Reading an antibody interface with a PriB/PriC domain protein

We begin with an antibody Fv whose loops lie along the first helix of its target, a primosomal replication protein PriB/PriC domain protein from Gammaproteobacteria. Every structure and binding effect described here is a computed prediction, and nothing has been measured.

Target sequence: MTLAQVQALIDAYYQAEMDLLAGKTVTFQGRTVSSENLSEIRKGRHEMEQRKQSLLSGRNRLSPSLARFE

Starting design: VH: QVQLVQSGAEVKKPGSSVKVSCKASGGTLNFFVVSWVRQAPGQGLEWMGGIIIYLGVANYAQKFQGRVTITADESTSTAYMELSSLRSEDTAVYYCARQFETDDDEDKTIVYGLGIWGQGTTVTVSS VL: QSALTQPASVSASPGQSITISCTGTSSDVGYLAYVSWYQQHPGKAPKLLIFDVSKRPSGVSHRFSGSKSGNTASLTISGLQAEDEADYYCSSSPNSFNRVFGTGTKVTVL

Structure prediction before any mutation:
Amino acid sequence: MTLAQVQALIDAYYQAEMDLLAGKTVTFQGRTVSSENLSEIRKGRHEMEQRKQSLLSGRNRLSPSLARFE
Amino acid sequence: QVQLVQSGAEVKKPGSSVKVSCKASGGTLNFFVVSWVRQAPGQGLEWMGGIIIYLGVANYAQKFQGRVTITADESTSTAYMELSSLRSEDTAVYYCARQFETDDDEDKTIVYGLGIWGQGTTVTVSS
Amino acid sequence: QSALTQPASVSASPGQSITISCTGTSSDVGYLAYVSWYQQHPGKAPKLLIFDVSKRPSGVSHRFSGSKSGNTASLTISGLQAEDEADYYCSSSPNSFNRVFGTGTKVTVL
């Protein structure tokens, strides 16, 4: 996955979390989910944020200046 | 080049449902928002909803909430839109469209603009 | 839900410049965030001209430029040519899952 793809997934998880906190229903992985499933959404977002940091750390080791412009 | 190929034209009766497919060739849809946009004859573009295939997360325009279902198959990089309880005013061309990914070599970004469009699917609702 | 407001039509002669406005309301999260512009010729799918208010994809002519001020985004077409005769739509996306289109503008080249 590219950094752009990982960021797009983080944004999607964040929007799903906000919708669930507002009491809305969200379609997630082919099923309708509710606030009871908030921990799954948060876990998925956390995993994507960790992937983002791993990609940025790889950039920093190869090209530290690139990380400053993100 | 990624191309979006949609299923063929359909003629439907009021009260029925239609399901339109949108398949990527030459690339993937999985990490992008795929939107469904319709256009009635002589009218403007109307956003219906979107999905990220990899996550299976979908959201809908309020006007279509309860009548539209957007789904996907990650393994085939295909999105689907199903519209139920069809009425004559649902006669339109239905497009799928994918987010644009910038072509900057070092700083590719996925942006909210819809950069790749399917050819459109004409759905006619008549009695 | 709510459409962005555009003029119904704009016309000019070849070589002139035109500007198409796109106005959001103050009542909605979807107003004028990450504005994009689309060109649509009759019988064809829309084509992305401008994203993020003012940026052009590769292959889009520098004759197309975008801007935003307050609640109004603008598309400018300079050096108008016959092939620019088409319908033009703005769109606003406050996030990846919410989008609204403008009402559309027919451009006629005289």

Numbering runs sequentially along each chain, without an antibody numbering scheme. Heavy F31 rests against target M1 and Q5, and heavy I110 against target A4, Q5 and A8. Farther along the helix comes CDR-H2, with heavy I52 on target A12, heavy Y54 on target L9, and heavy L55 on target L9 and Y13. This loop also meets a neighbouring strand and the turn after it: heavy V57 lies on target F28, while heavy G56 and A58 pair their backbones with target Q29 and T27. Light N95 hydrogen-bonds to target Q15, light F97 covers target A12 and Q15, and the backbone of heavy E106 bonds to target R59. This is our first template, the design on which variants are built until one improves on it.

What happens if the heavy chain takes L to Y at position 55 and A to D at position 58? Predicted affinity decreases. The leucine lay against target L9 and Y13, and the alanine paired with the backbone of target T27. The variant cannot be placed reliably, so its contacts are unknown. Added bulk or added charge could be responsible.

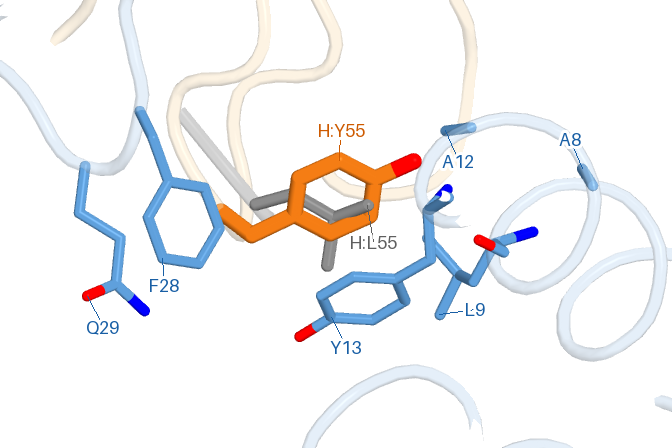
Heavy L to Y at position 55 is overlaid on the template's pose near target L9, Y13 and F28, with the old side chain gray, the new one orange and the target's residues blue. Throughout, dashed lines are the polar contacts of just the one model drawn; some don't hold up in repeat predictions, and the text doesn't count them.

What about I to L at heavy position 52? Predicted affinity is much higher, and this variant becomes the template. Isoleucine reached only target A12, whereas leucine reaches A8, L9 and A12. The pose shifts: heavy L55 gains target F28 and Q29, and heavy V57 gains target A12, while the backbone bonds of heavy G56 and A58 are lost, as is heavy I110's contact with target A4. The two side chains are the same size, but leucine branches farther from the backbone, which probably fits this nonpolar helix face better.

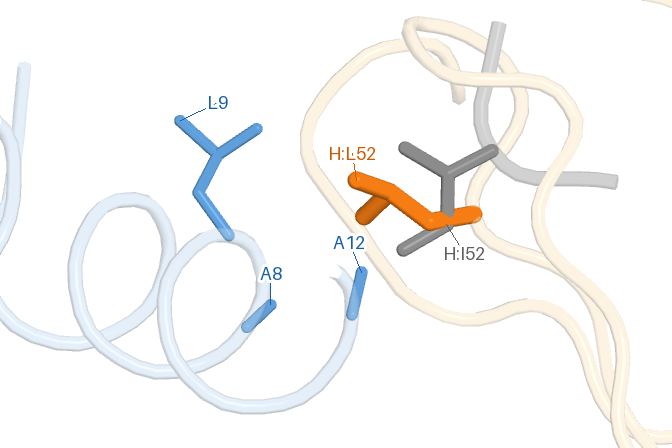
Heavy I to L at position 52 is shown with target A8, L9 and A12.

How does L to A at heavy position 55 fare? It is predicted to be neutral, and the template stays. Leucine touched target L9, Y13, F28 and Q29; alanine keeps only the F28 contact and a backbone hydrogen bond with Q29. Heavy Y54 now leans on target Q29 and hydrogen-bonds to it, which may make up the difference.

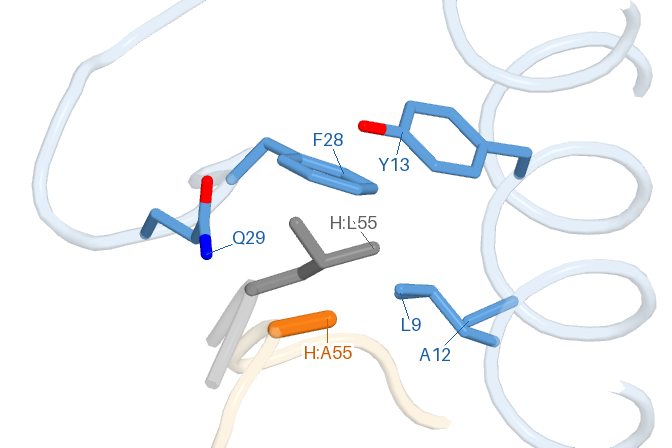
Heavy L to A at position 55 is shown with target L9, Y13, F28 and Q29.

Suppose we combine D to Q at heavy position 105 with F to Y at light position 97? The predicted effect is strongly negative, and no dependable pose emerges. Heavy D105 had no lasting contact, while light F97 sat against target D11 and A12. A hydroxyl may be hard to accommodate there, but the two mutations are not separated.

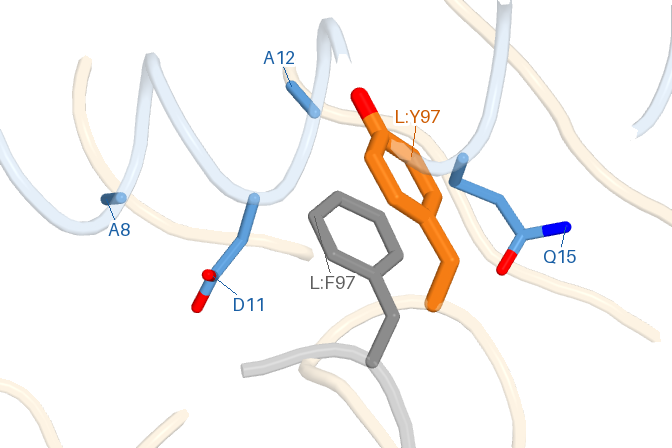
Light F to Y at position 97 appears beside target D11, A12 and Q15.

What follows from Y to W at heavy position 54 with D to S at heavy position 107? Predicted affinity is much lower. The tyrosine lay on target L9, and the aspartate only grazed target L3. Tryptophan may be too large for the site, although without a trustworthy pose that remains a guess.

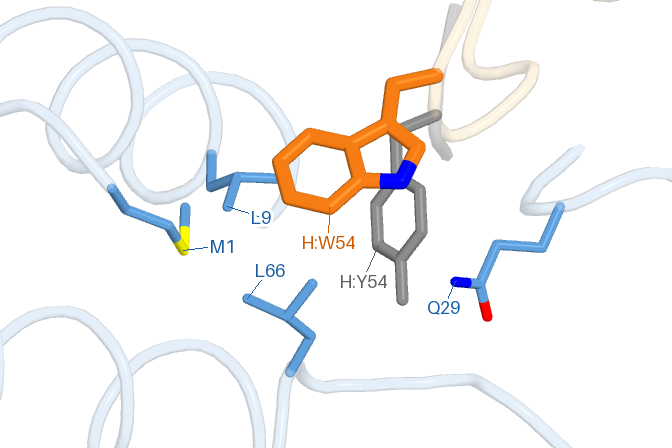
Heavy Y to W at position 54 appears with target M1, L9 and Q29.

And Y to F at heavy position 54, alone? This is predicted to be strongly deleterious, and the variant's placement is uncertain. Only a hydroxyl has gone, so that group appears to matter. Tyrosine's contact with target L9 does not explain why, since phenylalanine offers the same ring.

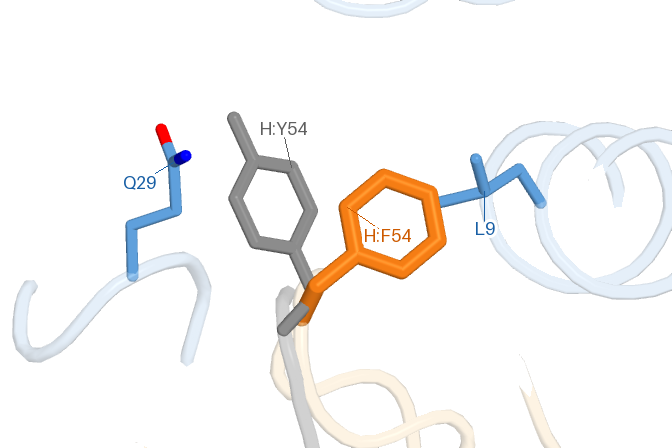
Heavy Y to F at position 54 is overlaid on the template's pose beside target L9 and Q29.

What do G to D at heavy position 56 and N to G at light position 95 do together? Predicted affinity is about the same, so neither is kept. Heavy G56 merely brushed target T27; aspartate settles against it and hydrogen-bonds to the backbone of target G30. Light position 95 skims target D11 either way. An added hydrogen bond evidently need not bring a net gain.

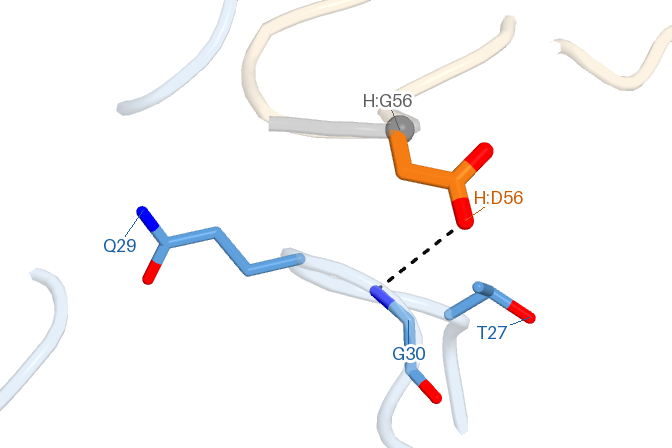
Heavy G to D at position 56 is shown with target T27, Q29 and G30.

How about G to R at heavy position 56 with Y to R at heavy position 112? The predicted effect is negative. Heavy R56 reaches target Q29 and G30, but heavy R112 loses tyrosine's contact with target Q7 and its hydrogen bond to D11. The pose shifts, restoring heavy A58's backbone bond while pulling heavy V57 and N59 off target Q15. One might expect arginine to pair with target D11, yet no such salt bridge appears.

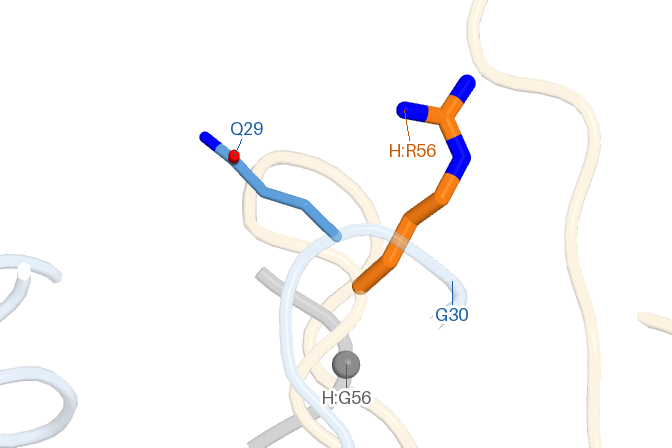
Heavy G to R at position 56 is shown with target Q29 and G30.

What would you expect from E to L at heavy position 101 and F to I at light position 97? Predicted affinity decreases sharply, with no reliable pose to inspect. The glutamate hydrogen-bonded to target T2, which a leucine side chain cannot do, and the phenylalanine laid a flat ring against target D11 and A12. Either loss could matter.

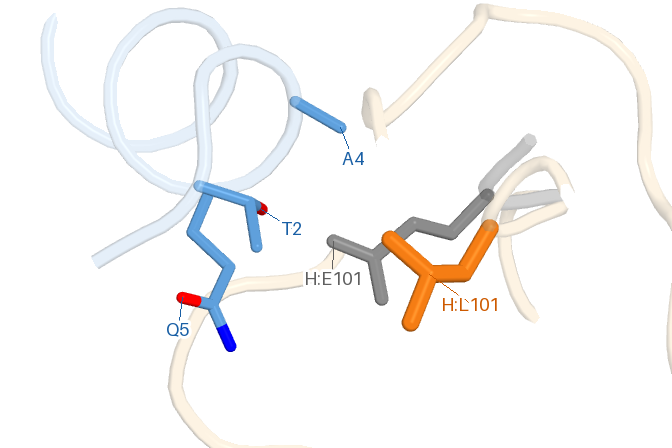
Heavy E to L at position 101 is overlaid on the template's pose near target T2, A4 and Q5.

What if we make F to Y at both heavy positions 31 and 32? Predicted affinity increases, and both mutations enter the template. The rings rest on target Q5 before and after, and heavy E101 gains contact with target A4. Tyrosine plausibly suits this polar end of the helix because it keeps the ring while adding a hydrogen-bonding group.

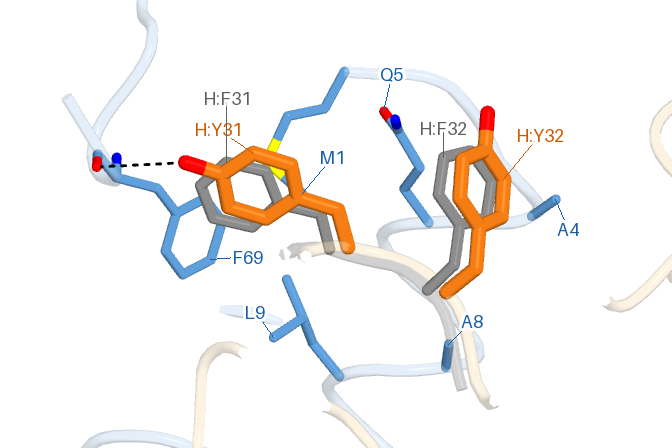
Heavy F to Y at positions 31 and 32 is shown with target M1, A4, Q5 and A8.

On this template, what comes of G to R at heavy position 56 and Y to R at heavy position 112? The pair is predicted to be strongly deleterious, and this time it cannot be positioned with confidence. Heavy G56 hardly met target T27, whereas heavy Y112 engaged target Q7 and D11. Losing the tyrosine is the likelier cause, though it is never changed alone.

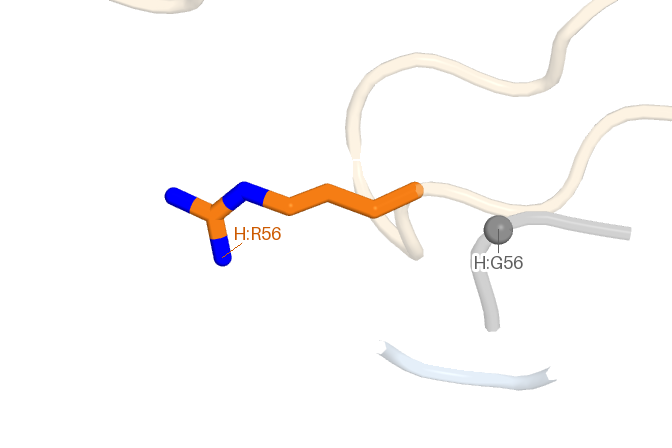
Heavy G to R at position 56 is shown with no target residue near enough to draw.

Where do Q to G at heavy position 99 and K to D at heavy position 108 take us? The predicted effect is positive, and the variant becomes the template. Glycine gives up faint contacts with target A4 and A8. Aspartate loses lysine's hydrogen bond to the backbone of target L56, but stays against that residue and forms a salt bridge with target R59. The backbone of heavy D107 also bonds to that arginine, and heavy Y31 gains target M1, while heavy E101 leaves target A4. Matching the arginine's charge is an attractive explanation, but glycine may also help the loop rearrange.

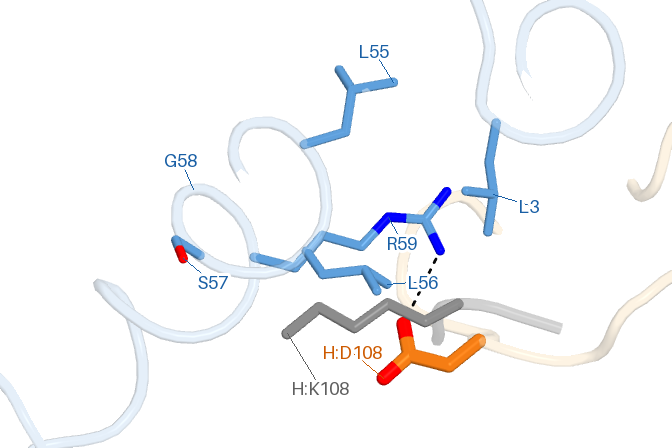
Heavy K to D at position 108 appears with target L3, L56 and R59.

What does S to G at light position 96 do? Predicted affinity is far lower, and the pose is left unresolved. Serine sat against target D11 and hydrogen-bonded to it through both backbone and side chain. Glycine removes the hydroxyl and may loosen the loop that presents the backbone.

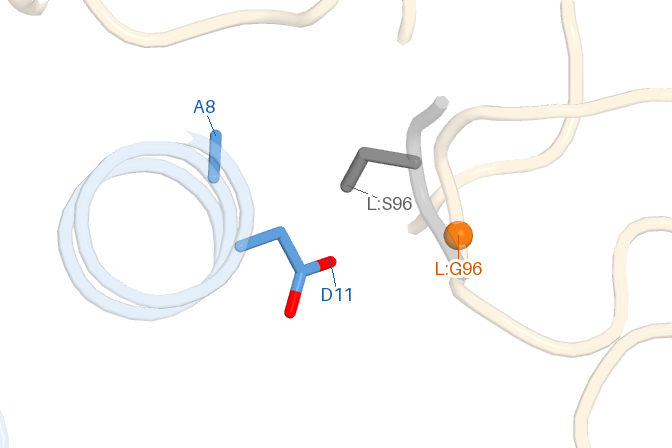
Light S to G at position 96 is overlaid on the template's pose beside target A8 and D11.

And Y to D at heavy position 31? The predicted effect is large and negative. Tyrosine spanned target M1 and Q5, but aspartate touches only Q5, and heavy Y32 loses its hydrogen bond to that glutamine. A short, charged side chain seems a poor substitute for a ring beside methionine.

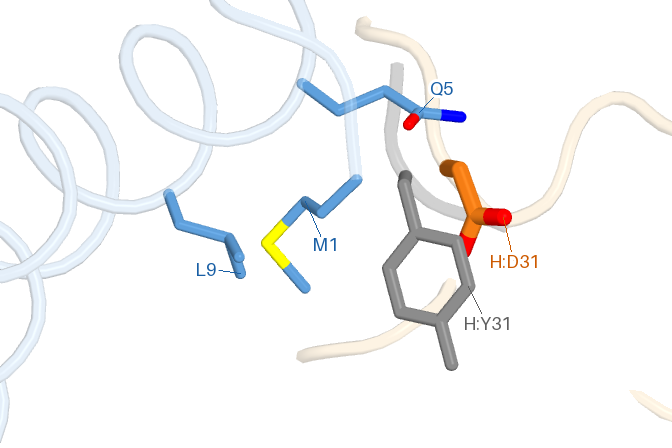
Heavy Y to D at position 31 appears with target M1, Q5 and L9.

How do A to V at heavy position 58 and E to D at heavy position 101 compare with the template? Together they are predicted to be neutral, and they are not carried forward. Valine, like alanine, only skims target Q15 and D19, and the shorter acid keeps the hydrogen bond to target T2. Heavy Y31's contact with target M1 and heavy D107's bond to target R59 disappear, suggesting that neither is essential.

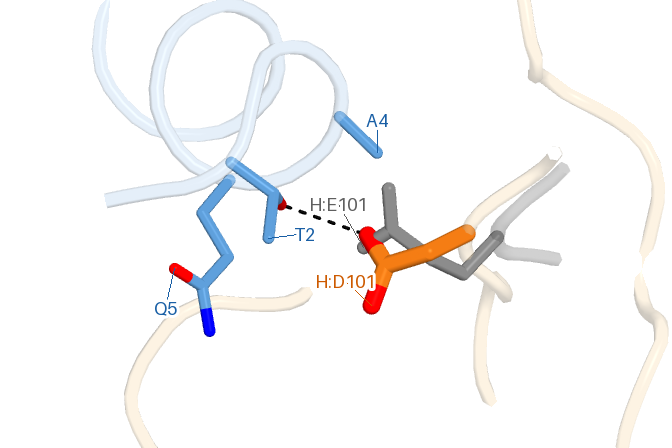
Heavy E to D at position 101 is shown with target T2, A4 and Q5.

What about A to V at heavy position 58 by itself? Predicted affinity is essentially unchanged, and the template stands. Both side chains remain at the fringe of target Q15 and D19, where a little extra bulk apparently has nothing to fill.

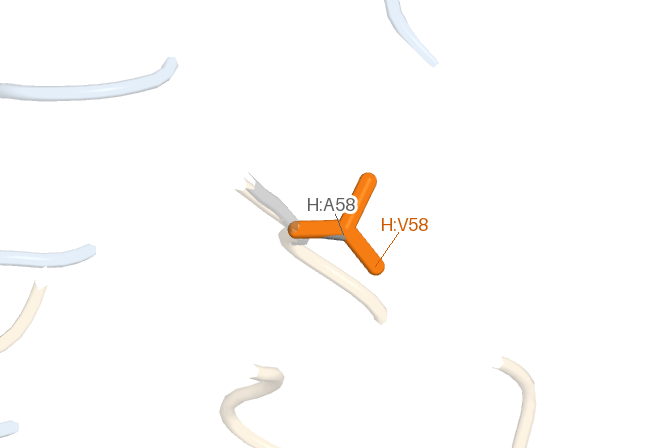
Heavy A to V at position 58 is shown with no target residue within drawing distance.

Suppose we pair T to N at heavy position 102 with A to E at light position 33? The predicted effect is neutral, and neither is adopted. Neither position holds a lasting contact with the target before or after, which fits that result.

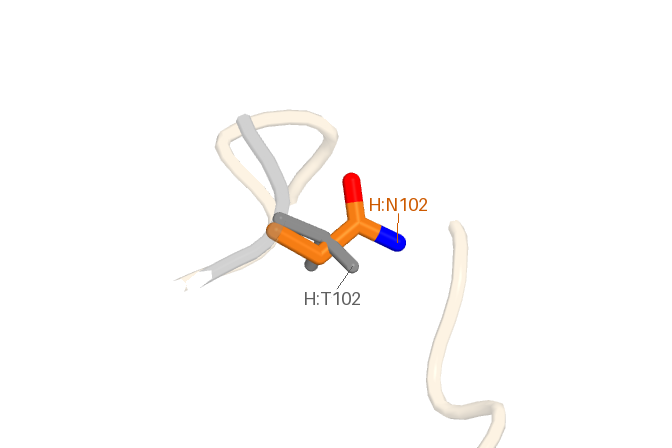
Heavy T to N at position 102 appears with no target residue close enough to include.

What results from L to Y at heavy position 55 with D to Q at heavy position 107? Predicted affinity decreases greatly. Tyrosine keeps leucine's contacts with target L9, Y13, F28 and Q29 and adds a hydrogen bond to Y13, while glutamine keeps the backbone bond to target R59. The contacts do not explain the loss; crowding by the ring and reduced negative charge near the arginine are both possibilities.

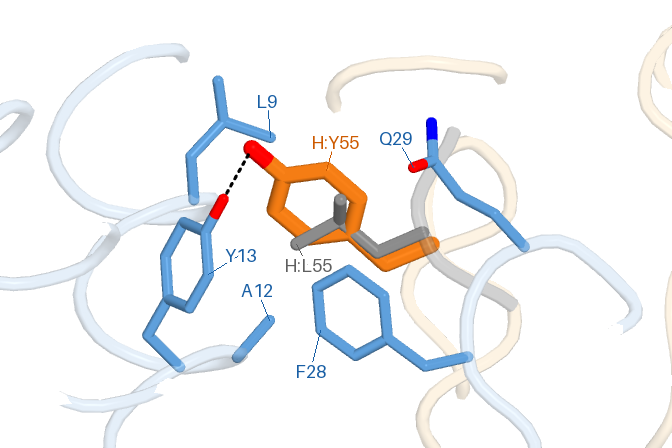
Heavy L to Y at position 55 is shown with target L9, Y13, F28 and Q29.

The best design overall carries five mutations, all in the heavy chain: F to Y at positions 31 and 32, I to L at position 52, Q to G at position 99 and K to D at position 108. Its predicted affinity is much higher than that of the starting design, and its interface is modelled with confidence.

Final design: VH: QVQLVQSGAEVKKPGSSVKVSCKASGGTLNYYVVSWVRQAPGQGLEWMGGILIYLGVANYAQKFQGRVTITADESTSTAYMELSSLRSEDTAVYYCARGFETDDDEDDTIVYGLGIWGQGTTVTVSS VL: QSALTQPASVSASPGQSITISCTGTSSDVGYLAYVSWYQQHPGKAPKLLIFDVSKRPSGVSHRFSGSKSGNTASLTISGLQAEDEADYYCSSSPNSFNRVFGTGTKVTVL

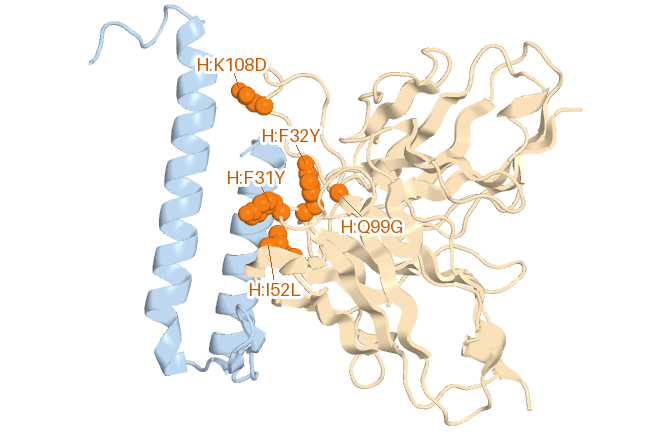
The whole final complex is shown with the target pale blue, the binder pale orange and the side chains that differ from the start as orange spheres.

So what does this target want from a binder? The predictions favor a well-shaped nonpolar fit on target A8, L9 and A12, above all from leucine at heavy position 52, with heavy L55 and V57 extending that surface to target F28. They favor rings at heavy positions 31 and 32 against target Q5, preferably a pair of tyrosines, and tyrosine at heavy position 54, although the final contacts do not show why. Around this core, the favored design offers polar partners: light S96 and heavy Y112 for target D11, with light F97 alongside, heavy N59 for target Q15, either acid at heavy position 101 for target T2, and heavy D108, introduced together with heavy G99, for target R59.

The predictions argue most directly against aspartate at heavy position 31, phenylalanine at heavy position 54 and glycine at light position 96. With less certainty, because these came in pairs, they discourage tryptophan at heavy position 54, tyrosine at heavy position 55, leucine at heavy position 101, arginine at heavy position 112 and replacing light F97. Modest changes at the fringe, such as valine at heavy position 58, are predicted to gain nothing.